Scientist: This site on ribonuclease VapC1 from Aquifex aeolicus mixes oily helical surfaces with charged side chains. How does a nanobody cover the former while giving the latter water or a polar partner?

The target sequence is: MNSEKVFVDGNVIVDIFDERRVNHKYSVQAIRILLANKFDLLTSSDLITTVYYVLSKIDKKKALSDIKEVVNILEIIPFGKAEVEKAIELMEGDKNFKDLEDTLQYVLAKKEGCKLILSNDKSFYSPDIEVLTTEEFCERWNTL

The starting nanobody, numbered sequentially rather than by an antibody scheme, is: QVQLQESGGGLVQPGSSLRLSCAASGFIYILVDLHWVRQAPGKGPEWVSSIGPDDGTTNYATSVKGRFSISRDNPSKTLYLQMNSLRPEDSAVYYCARTYSDVIPADDDDADYRGQGTQVTVSS

Structure prediction before any mutation:
Amino acid sequence: MNSEKVFVDGNVIVDIFDERRVNHKYSVQAIRILLANKFDLLTSSDLITTVYYVLSKIDKKKALSDIKEVVNILEIIPFGKAEVEKAIELMEGDKNFKDLEDTLQYVLAKKEGCKLILSNDKSFYSPDIEVLTTEEFCERWNTL
Amino acid sequence: QVQLQESGGGLVQPGSSLRLSCAASGFIYILVDLHWVRQAPGKGPEWVSSIGPDDGTTNYATSVKGRFSISRDNPSKTLYLQMNSLRPEDSAVYYCARTYSDVIPADDDDADYRGQGTQVTVSS
Repeated sequence: MNSEKVFVDGNVIVDIFDERRVNHKYSVQAIRILLANKFDLLTSSDLITTVYYVLSKIDKKKALSDIKEVVNILEIIPFGKAEVEKAIELMEGDKNFKDLEDTLQYVLAKKEGCKLILSNDKSFYSPDIEVLTTEEFCERWNTL
Repeated sequence: QVQLQESGGGLVQPGSSLRLSCAASGFIYILVDLHWVRQAPGKGPEWVSSIGPDDGTTNYATSVKGRFSISRDNPSKTLYLQMNSLRPEDSAVYYCARTYSDVIPADDDDADYRGQGTQVTVSS
């Protein structure tokens, strides 16, 4: 039984549903590995709307169906003023935090005790939680 | 909410054909391996066939190879089992099941969910 938590960035979720994306196969494989090994998968509520927006440019009806499937396998982290204020504070105090959206995702992952952030954004900064691309995750898993 | 619903069973004579369907909803269909498992009265579950998500690789139990054909339709999220040349020993409740790996779920806890089943009875 594995109870470890993994934060899944929106770009990984979009990868799963769009075969044209370069990371599609790695993102599918990474999520399959995590589910097969009973990891808890989390993402944020604002990333859900971003994912819907991206997928809806292809097919609006399918995009909503895809979101229904995502919420069945990922826990959705709510956030409010406290989390936004923390993200702003981090950006003001540490210049490595350069993007508010990424910083909020870090705050949420930290709040929930995530041991890993899975993101294909190479610029995603985390001072303590490990960040892996889906390719990096798959490669590491194969060497264990 | 995860659902797998089997249908297409019935009472048929030996040598007949049946096509089973399994309607899937409530999960990401392209992430799963899908399986048919059957259970006859008073017996344990018996794996029948599997199909993978991305390359469509199929596998069959030796007892059904050459007679049964598994397929999946990703757009409709439906799994099928075409059963030809049915025999009395094929009589069972047939279940569809899903896993997030290629491990065959016949005798352990690898299946994450399975449906209510559909009865197939082959009798003269």

Colleague: All structures and outcomes here are computed predictions, untested by experiment. Initially, the binder's CDR1 loop rests Ile28, Ile30 and Leu31 on hydrophobic target residues, as CDR3 does with Tyr100. Binder Asp33, Lys77 and Asp112 form salt bridges with target Arg32, Glu69 and Lys38, respectively.

Scientist: What happens with Y29F and S101T? Binder Tyr29 only grazes target Glu69, and Ser101 grazes target Arg32.

Colleague: Predicted affinity is about the same, so the starting design stays. Both new residues remain peripheral, which probably explains the tolerance. Thr101 also brushes target Ala36, and binder Lys77 now lies against Glu69.

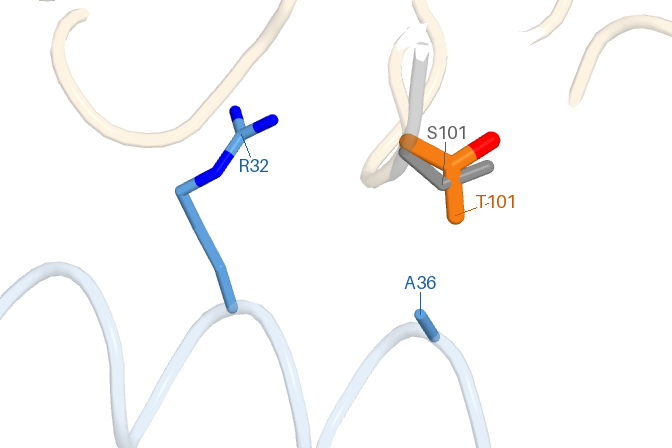
S101T beside target Arg32 and Ala36, with the old side chain gray, the new one orange and target residues blue. Each close-up shows one of several predicted models, with close polar atoms joined by dashes; the text counts only contacts that most of the models share.

Scientist: And Y100Q with D112G? In CDR3, Tyr100 covers target Leu35 and Ala36, while Asp112 pairs with target Lys38.

Colleague: This mutant is predicted to destabilize the complex greatly, and no reliable pose emerges. Losing the aromatic cover, the charge pair or both could be responsible.

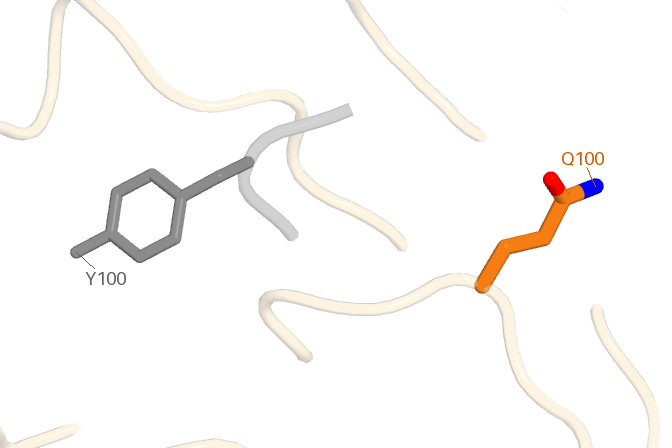
Y100Q, with the old binder laid onto the new pose.

Scientist: What about L31Q alone? Binder Leu31 lies against target Val28 and Arg32, with a backbone hydrogen bond to that arginine.

Colleague: The modelled interaction gets much weaker, and the binder's placement becomes uncertain. Glutamine is similar in size but polar, so the likely cost is burying an amide among hydrocarbons.

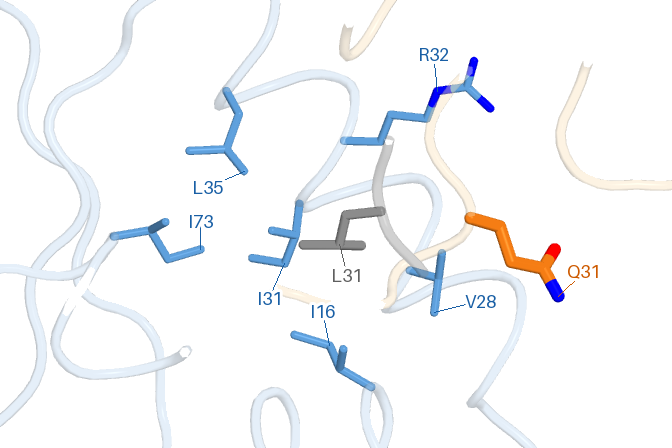
L31Q among target Ile16, Val28, Ile31, Arg32, Leu35 and Ile73.

Scientist: Suppose that leucine changes through L31W, alongside V32Y, where binder Val32 just reaches target Arg32?

Colleague: Predicted affinity is far lower, with no dependable pose. Tryptophan is hydrophobic but may be too bulky for the leucine's space, though the tyrosine could also disturb the loop.

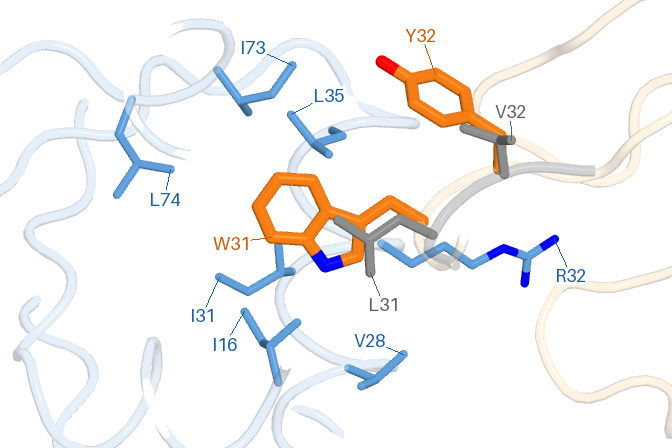
L31W and V32Y near target Ile16, Val28, Ile31, Arg32 and Leu35.

Scientist: Take I28V, V32A, S101D and A106D together. Binder Ile28 contacts target Phe17, Glu69, Val70 and Ile73. Binder Val32 and Ser101 skim Arg32, and Ala106 has no steady partner.

Colleague: The modelled interaction hardly changes, and these edits are not kept. Binder Val28 reaches the same partners. Lys77 settles against Glu69 and Tyr100 gains a backbone hydrogen bond to Arg32, perhaps offsetting what binder Ile30, Pro53 and Asp112 lose with target Ile16, Arg32 and Lys38.

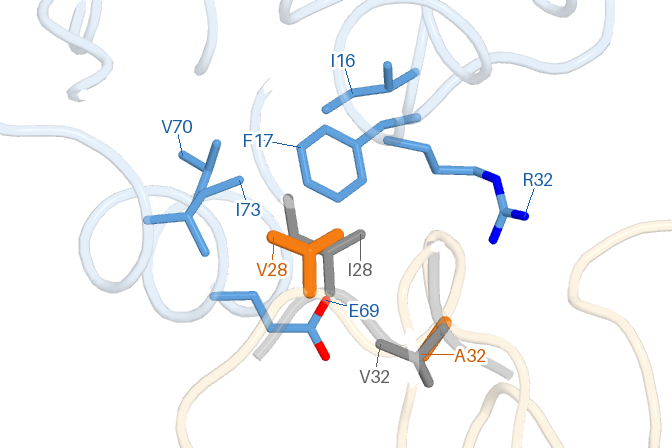
I28V and V32A with target Phe17, Arg32, Glu69, Val70 and Ile73.

Scientist: D33Y replaces the binder aspartate that pairs with target Arg32. What follows?

Colleague: Predicted affinity stays level, so the start remains the best design so far. Tyr33 leans on Arg32, suggesting that this salt bridge is replaceable. Nearby contacts shift: binder Ile30 gains a backbone hydrogen bond to Arg32, and Leu31 trades its packing there for target Ile31.

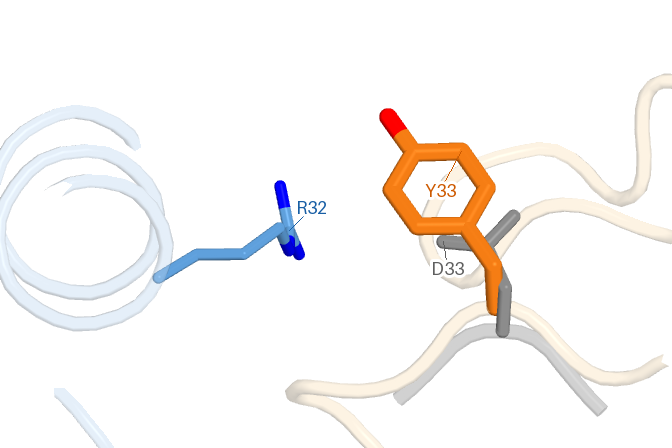
D33Y beside target Arg32.

Scientist: How about I30T, where binder Ile30 meets target Ile16?

Colleague: It is predicted to destabilize the complex severely, leaving no trustworthy pose. Threonine is smaller and more polar, so this position probably needs more hydrophobic surface.

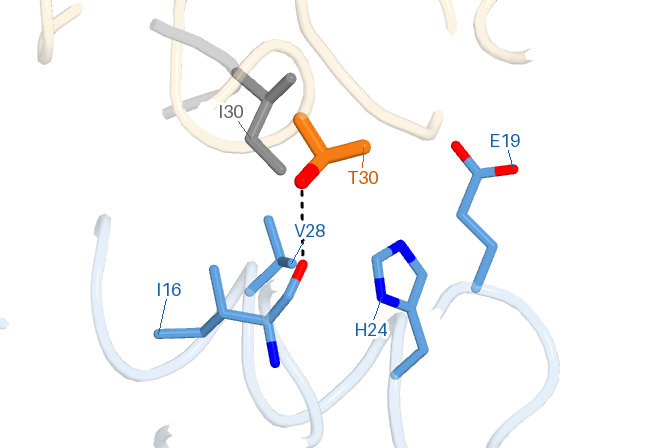
I30T near target Ile16, Glu19, His24 and Val28.

Scientist: What do D33S and P53N do? Both old residues engage target Arg32, Asp33 through charge and Pro53, in CDR2, through packing.

Colleague: Predicted affinity is higher, making this the best design so far. Asn53 lies against Arg32 and hydrogen-bonds to it, while Ser33 only grazes it. Binder Asp102 now supplies the salt bridge, and Leu31 also reaches target Ile31. The arginine seems better accommodated, though neither edit can be credited alone.

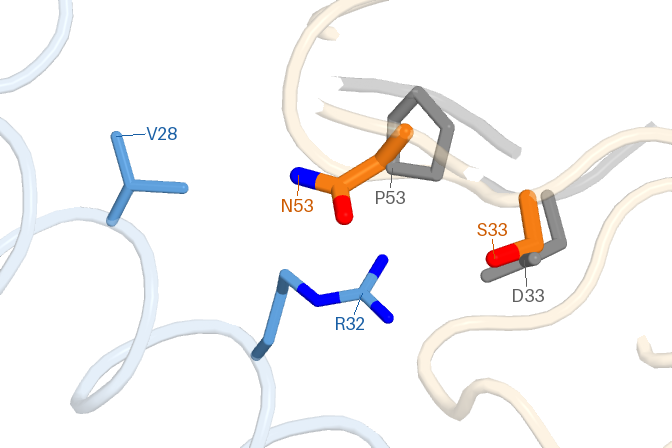
P53N and D33S with target Val28 and Arg32.

Scientist: From there, consider F27N, L31I, Y100D and S101L. Binder Phe27 skims target Glu69 and Asn72, and Leu31 contacts target Val28, Ile31 and Arg32. Tyr100 covers target Leu35 and Ala36, and Ser101 brushes Arg32 and Ala36.

Colleague: The modelled interaction gets far weaker, with no credible placement. Reshaping position 31 and putting a charge against target Leu35 are plausible causes, but the edits cannot be separated.

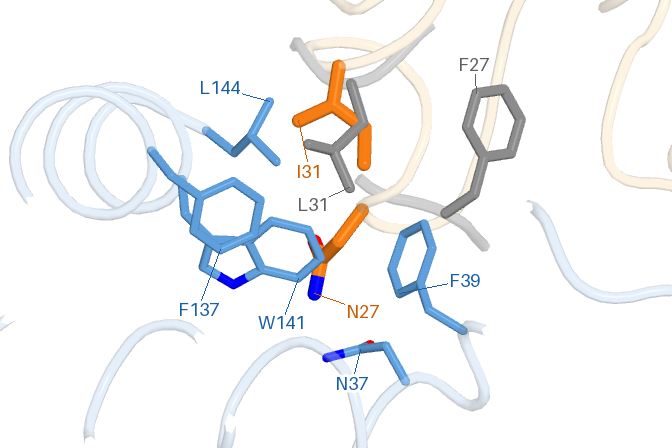
L31I and F27N, with the old binder laid onto the new pose, near target Asn37, Phe39, Phe137, Trp141 and Leu144.

Scientist: And S101I alone, at that light contact with target Arg32 and Ala36?

Colleague: Predicted affinity is much lower. Ile101 brushes the same residues, while binder Gly26 loses a backbone hydrogen bond to target Asn72 and binder Asp54 gains a salt bridge to target Lys25. These contacts do not readily explain so large a drop.

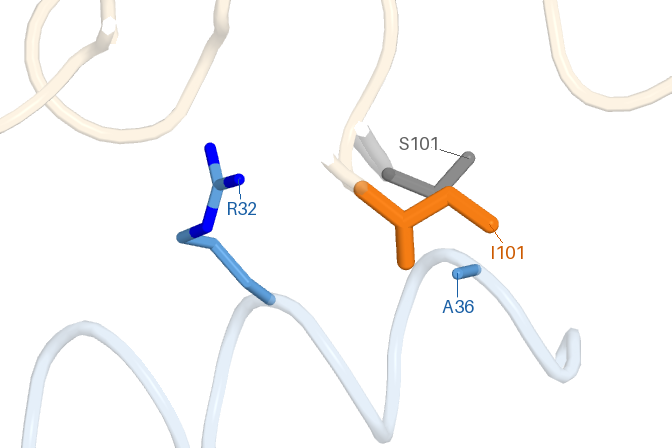
S101I beside target Arg32 and Ala36.

Scientist: What about I28V, L34M, G52N and D55G? Of the old residues, only Ile28 steadily touches the target, at Phe17, Glu69, Val70 and Ile73.

Colleague: This mutant is predicted to stabilize the complex slightly, and all four edits carry forward. Binder Val28 keeps those partners except Ile73, and Asp112 loses its salt bridge to Lys38. The contacts leave the small gain unexplained.

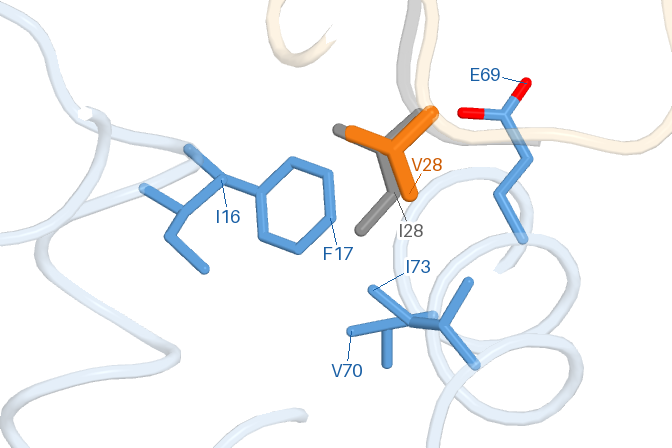
I28V among target Ile16, Phe17, Glu69, Val70 and Ile73.

Scientist: How do V32A and S101D fare on this background? Both old residues graze target Arg32, and Ser101 also grazes Ala36.

Colleague: Predicted affinity barely moves, so neither is kept. Asp101 rests on Ala36, binder Lys77 hydrogen-bonds to target Ser65, and Asp112 regains Lys38. Asn53 and Tyr100 lose their hydrogen bonds to Arg32, so gains and losses may cancel.

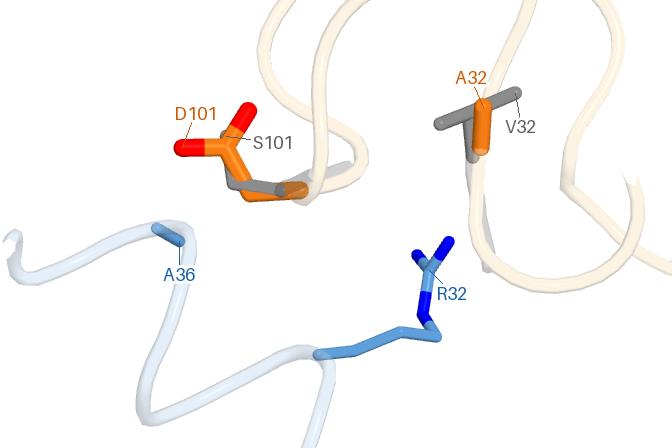
S101D and V32A beside target Arg32 and Ala36.

Scientist: And L31Q with D110W? Binder Leu31 sits against target Val28, Ile31 and Arg32, while Asp110 in CDR3 just reaches target Lys38.

Colleague: The modelled interaction becomes much weaker, and the pose is unreliable. L31Q alone has that effect on the starting design, so it may suffice here. The tryptophan's role is unknown.

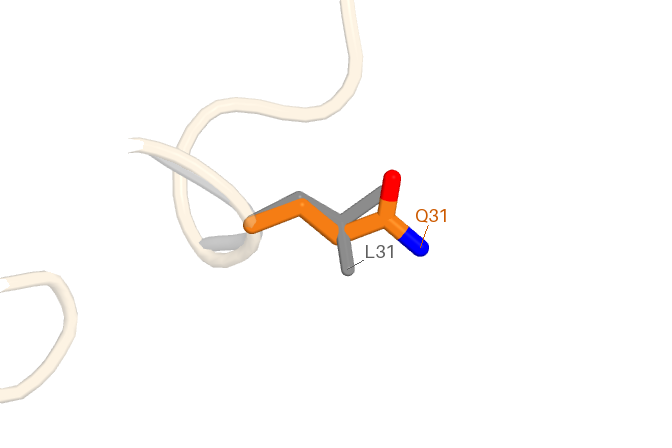
L31Q, with the old binder laid onto the new pose.

Scientist: Suppose V28I, S33D and G55D restore starting residues, alongside I104L? Binder Val28 contacts target Phe17, Glu69 and Val70, and Ser33 by now hydrogen-bonds to Arg32. Binder Gly55 and Ile104 lack steady partners.

Colleague: Together they are predicted to destabilize the complex greatly. Ile28 regains target Ile73 and Asp33 its salt bridge, but Arg32 loses Leu31's packing and Tyr100's backbone hydrogen bond. Aspartate may suit the rearranged surroundings of Arg32 poorly, though any of the edits could contribute.

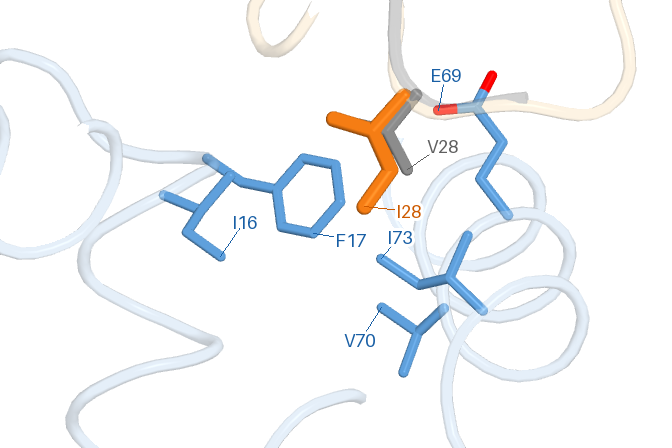
V28I among target Ile16, Phe17, Glu69, Val70 and Ile73.

Scientist: What does I30W do at the binder's contact with target Ile16?

Colleague: The modelled interaction is about as strong, and isoleucine stays. Trp30 rests on target Phe17 and hydrogen-bonds to Ile16's backbone. Binder Leu31 picks up Ile16, while binder Val28 loses target Val70. Given the threonine result, hydrophobic bulk seems to matter more here than exact shape.

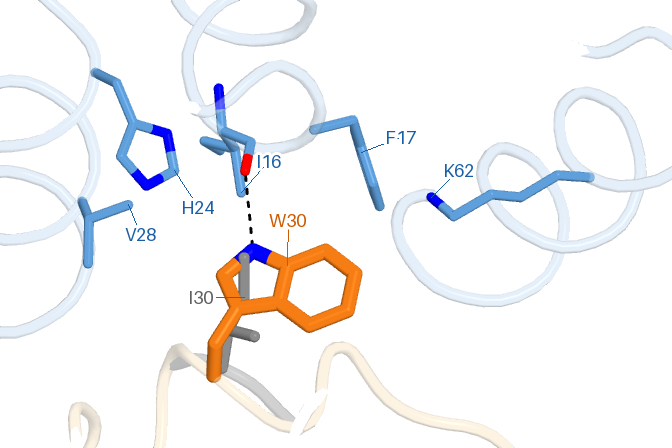
I30W near target Ile16, Phe17, His24, Val28 and Lys62.

Scientist: And D109S? Asp109, in CDR3, only skims target Lys38.

Colleague: Predicted affinity is higher, and this becomes the best design so far. Ser109 has no steady target partner, so contacts offer no explanation. Removing a charge from this acidic stretch might ease repulsion within the loop.

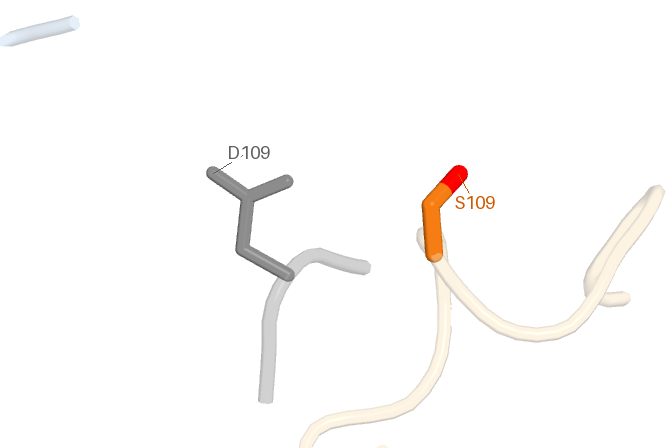
D109S, with the old binder laid onto the new pose.

Scientist: What about V28A, I30M, L31E and N53Q? The old CDR1 residues cover target Phe17, Glu69, Val70, Ile16, Val28, Ile31 and Arg32, and binder Asn53 hydrogen-bonds to Arg32.

Colleague: Predicted affinity is far lower, and no convincing pose remains. Burying glutamate at position 31 is a likely cost, consistent with the glutamine result, although the other edits may add to it.

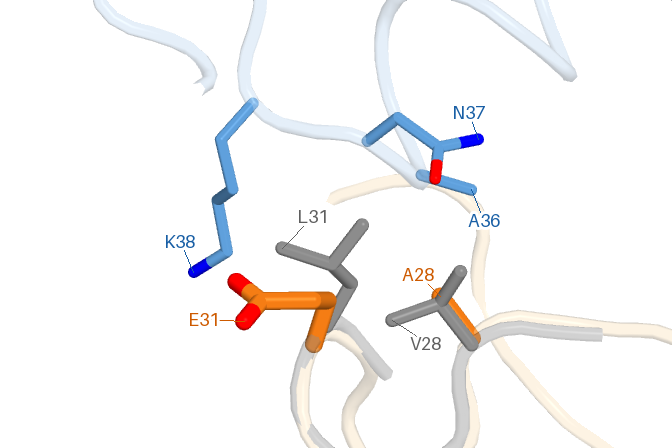
L31E and V28A, with the old binder laid onto the new pose, near target Ala36, Asn37 and Lys38.

Scientist: Which design is best overall?

Colleague: The one carrying I28V, D33S, L34M, G52N, P53N, D55G and D109S. Its interface is confidently modelled, and its predicted affinity is far higher than the start's.

Its sequence is: QVQLQESGGGLVQPGSSLRLSCAASGFVYILVSMHWVRQAPGKGPEWVSSINNDGGTTNYATSVKGRFSISRDNPSKTLYLQMNSLRPEDSAVYYCARTYSDVIPADDSDADYRGQGTQVTVSS

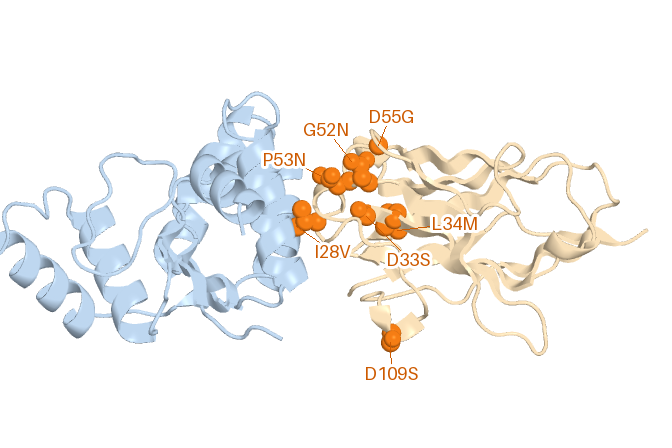
The final complex, with the target pale blue, the binder pale orange and side chains that differ from the start as orange spheres.

Scientist: So what does this target want from a binder?

Colleague: The predictions favor a hydrophobic CDR1: valine or isoleucine at 28, a sizeable nonpolar residue at 30, and leucine at 31 against target Val28 and Ile31. They favor keeping Tyr100 over target Leu35 and Ala36, although no mutant changes it alone. Around target Arg32, they favor hydrogen bonds from binder Ser33 and Asn53 and a salt bridge from Asp102. Binder Gly26 and Lys77 add polar contacts with target Asn72 and Glu69, and serine is preferred to aspartate at binder position 109. They argue against isoleucine at 101 and against polar replacements such as threonine at 30 or glutamine at 31.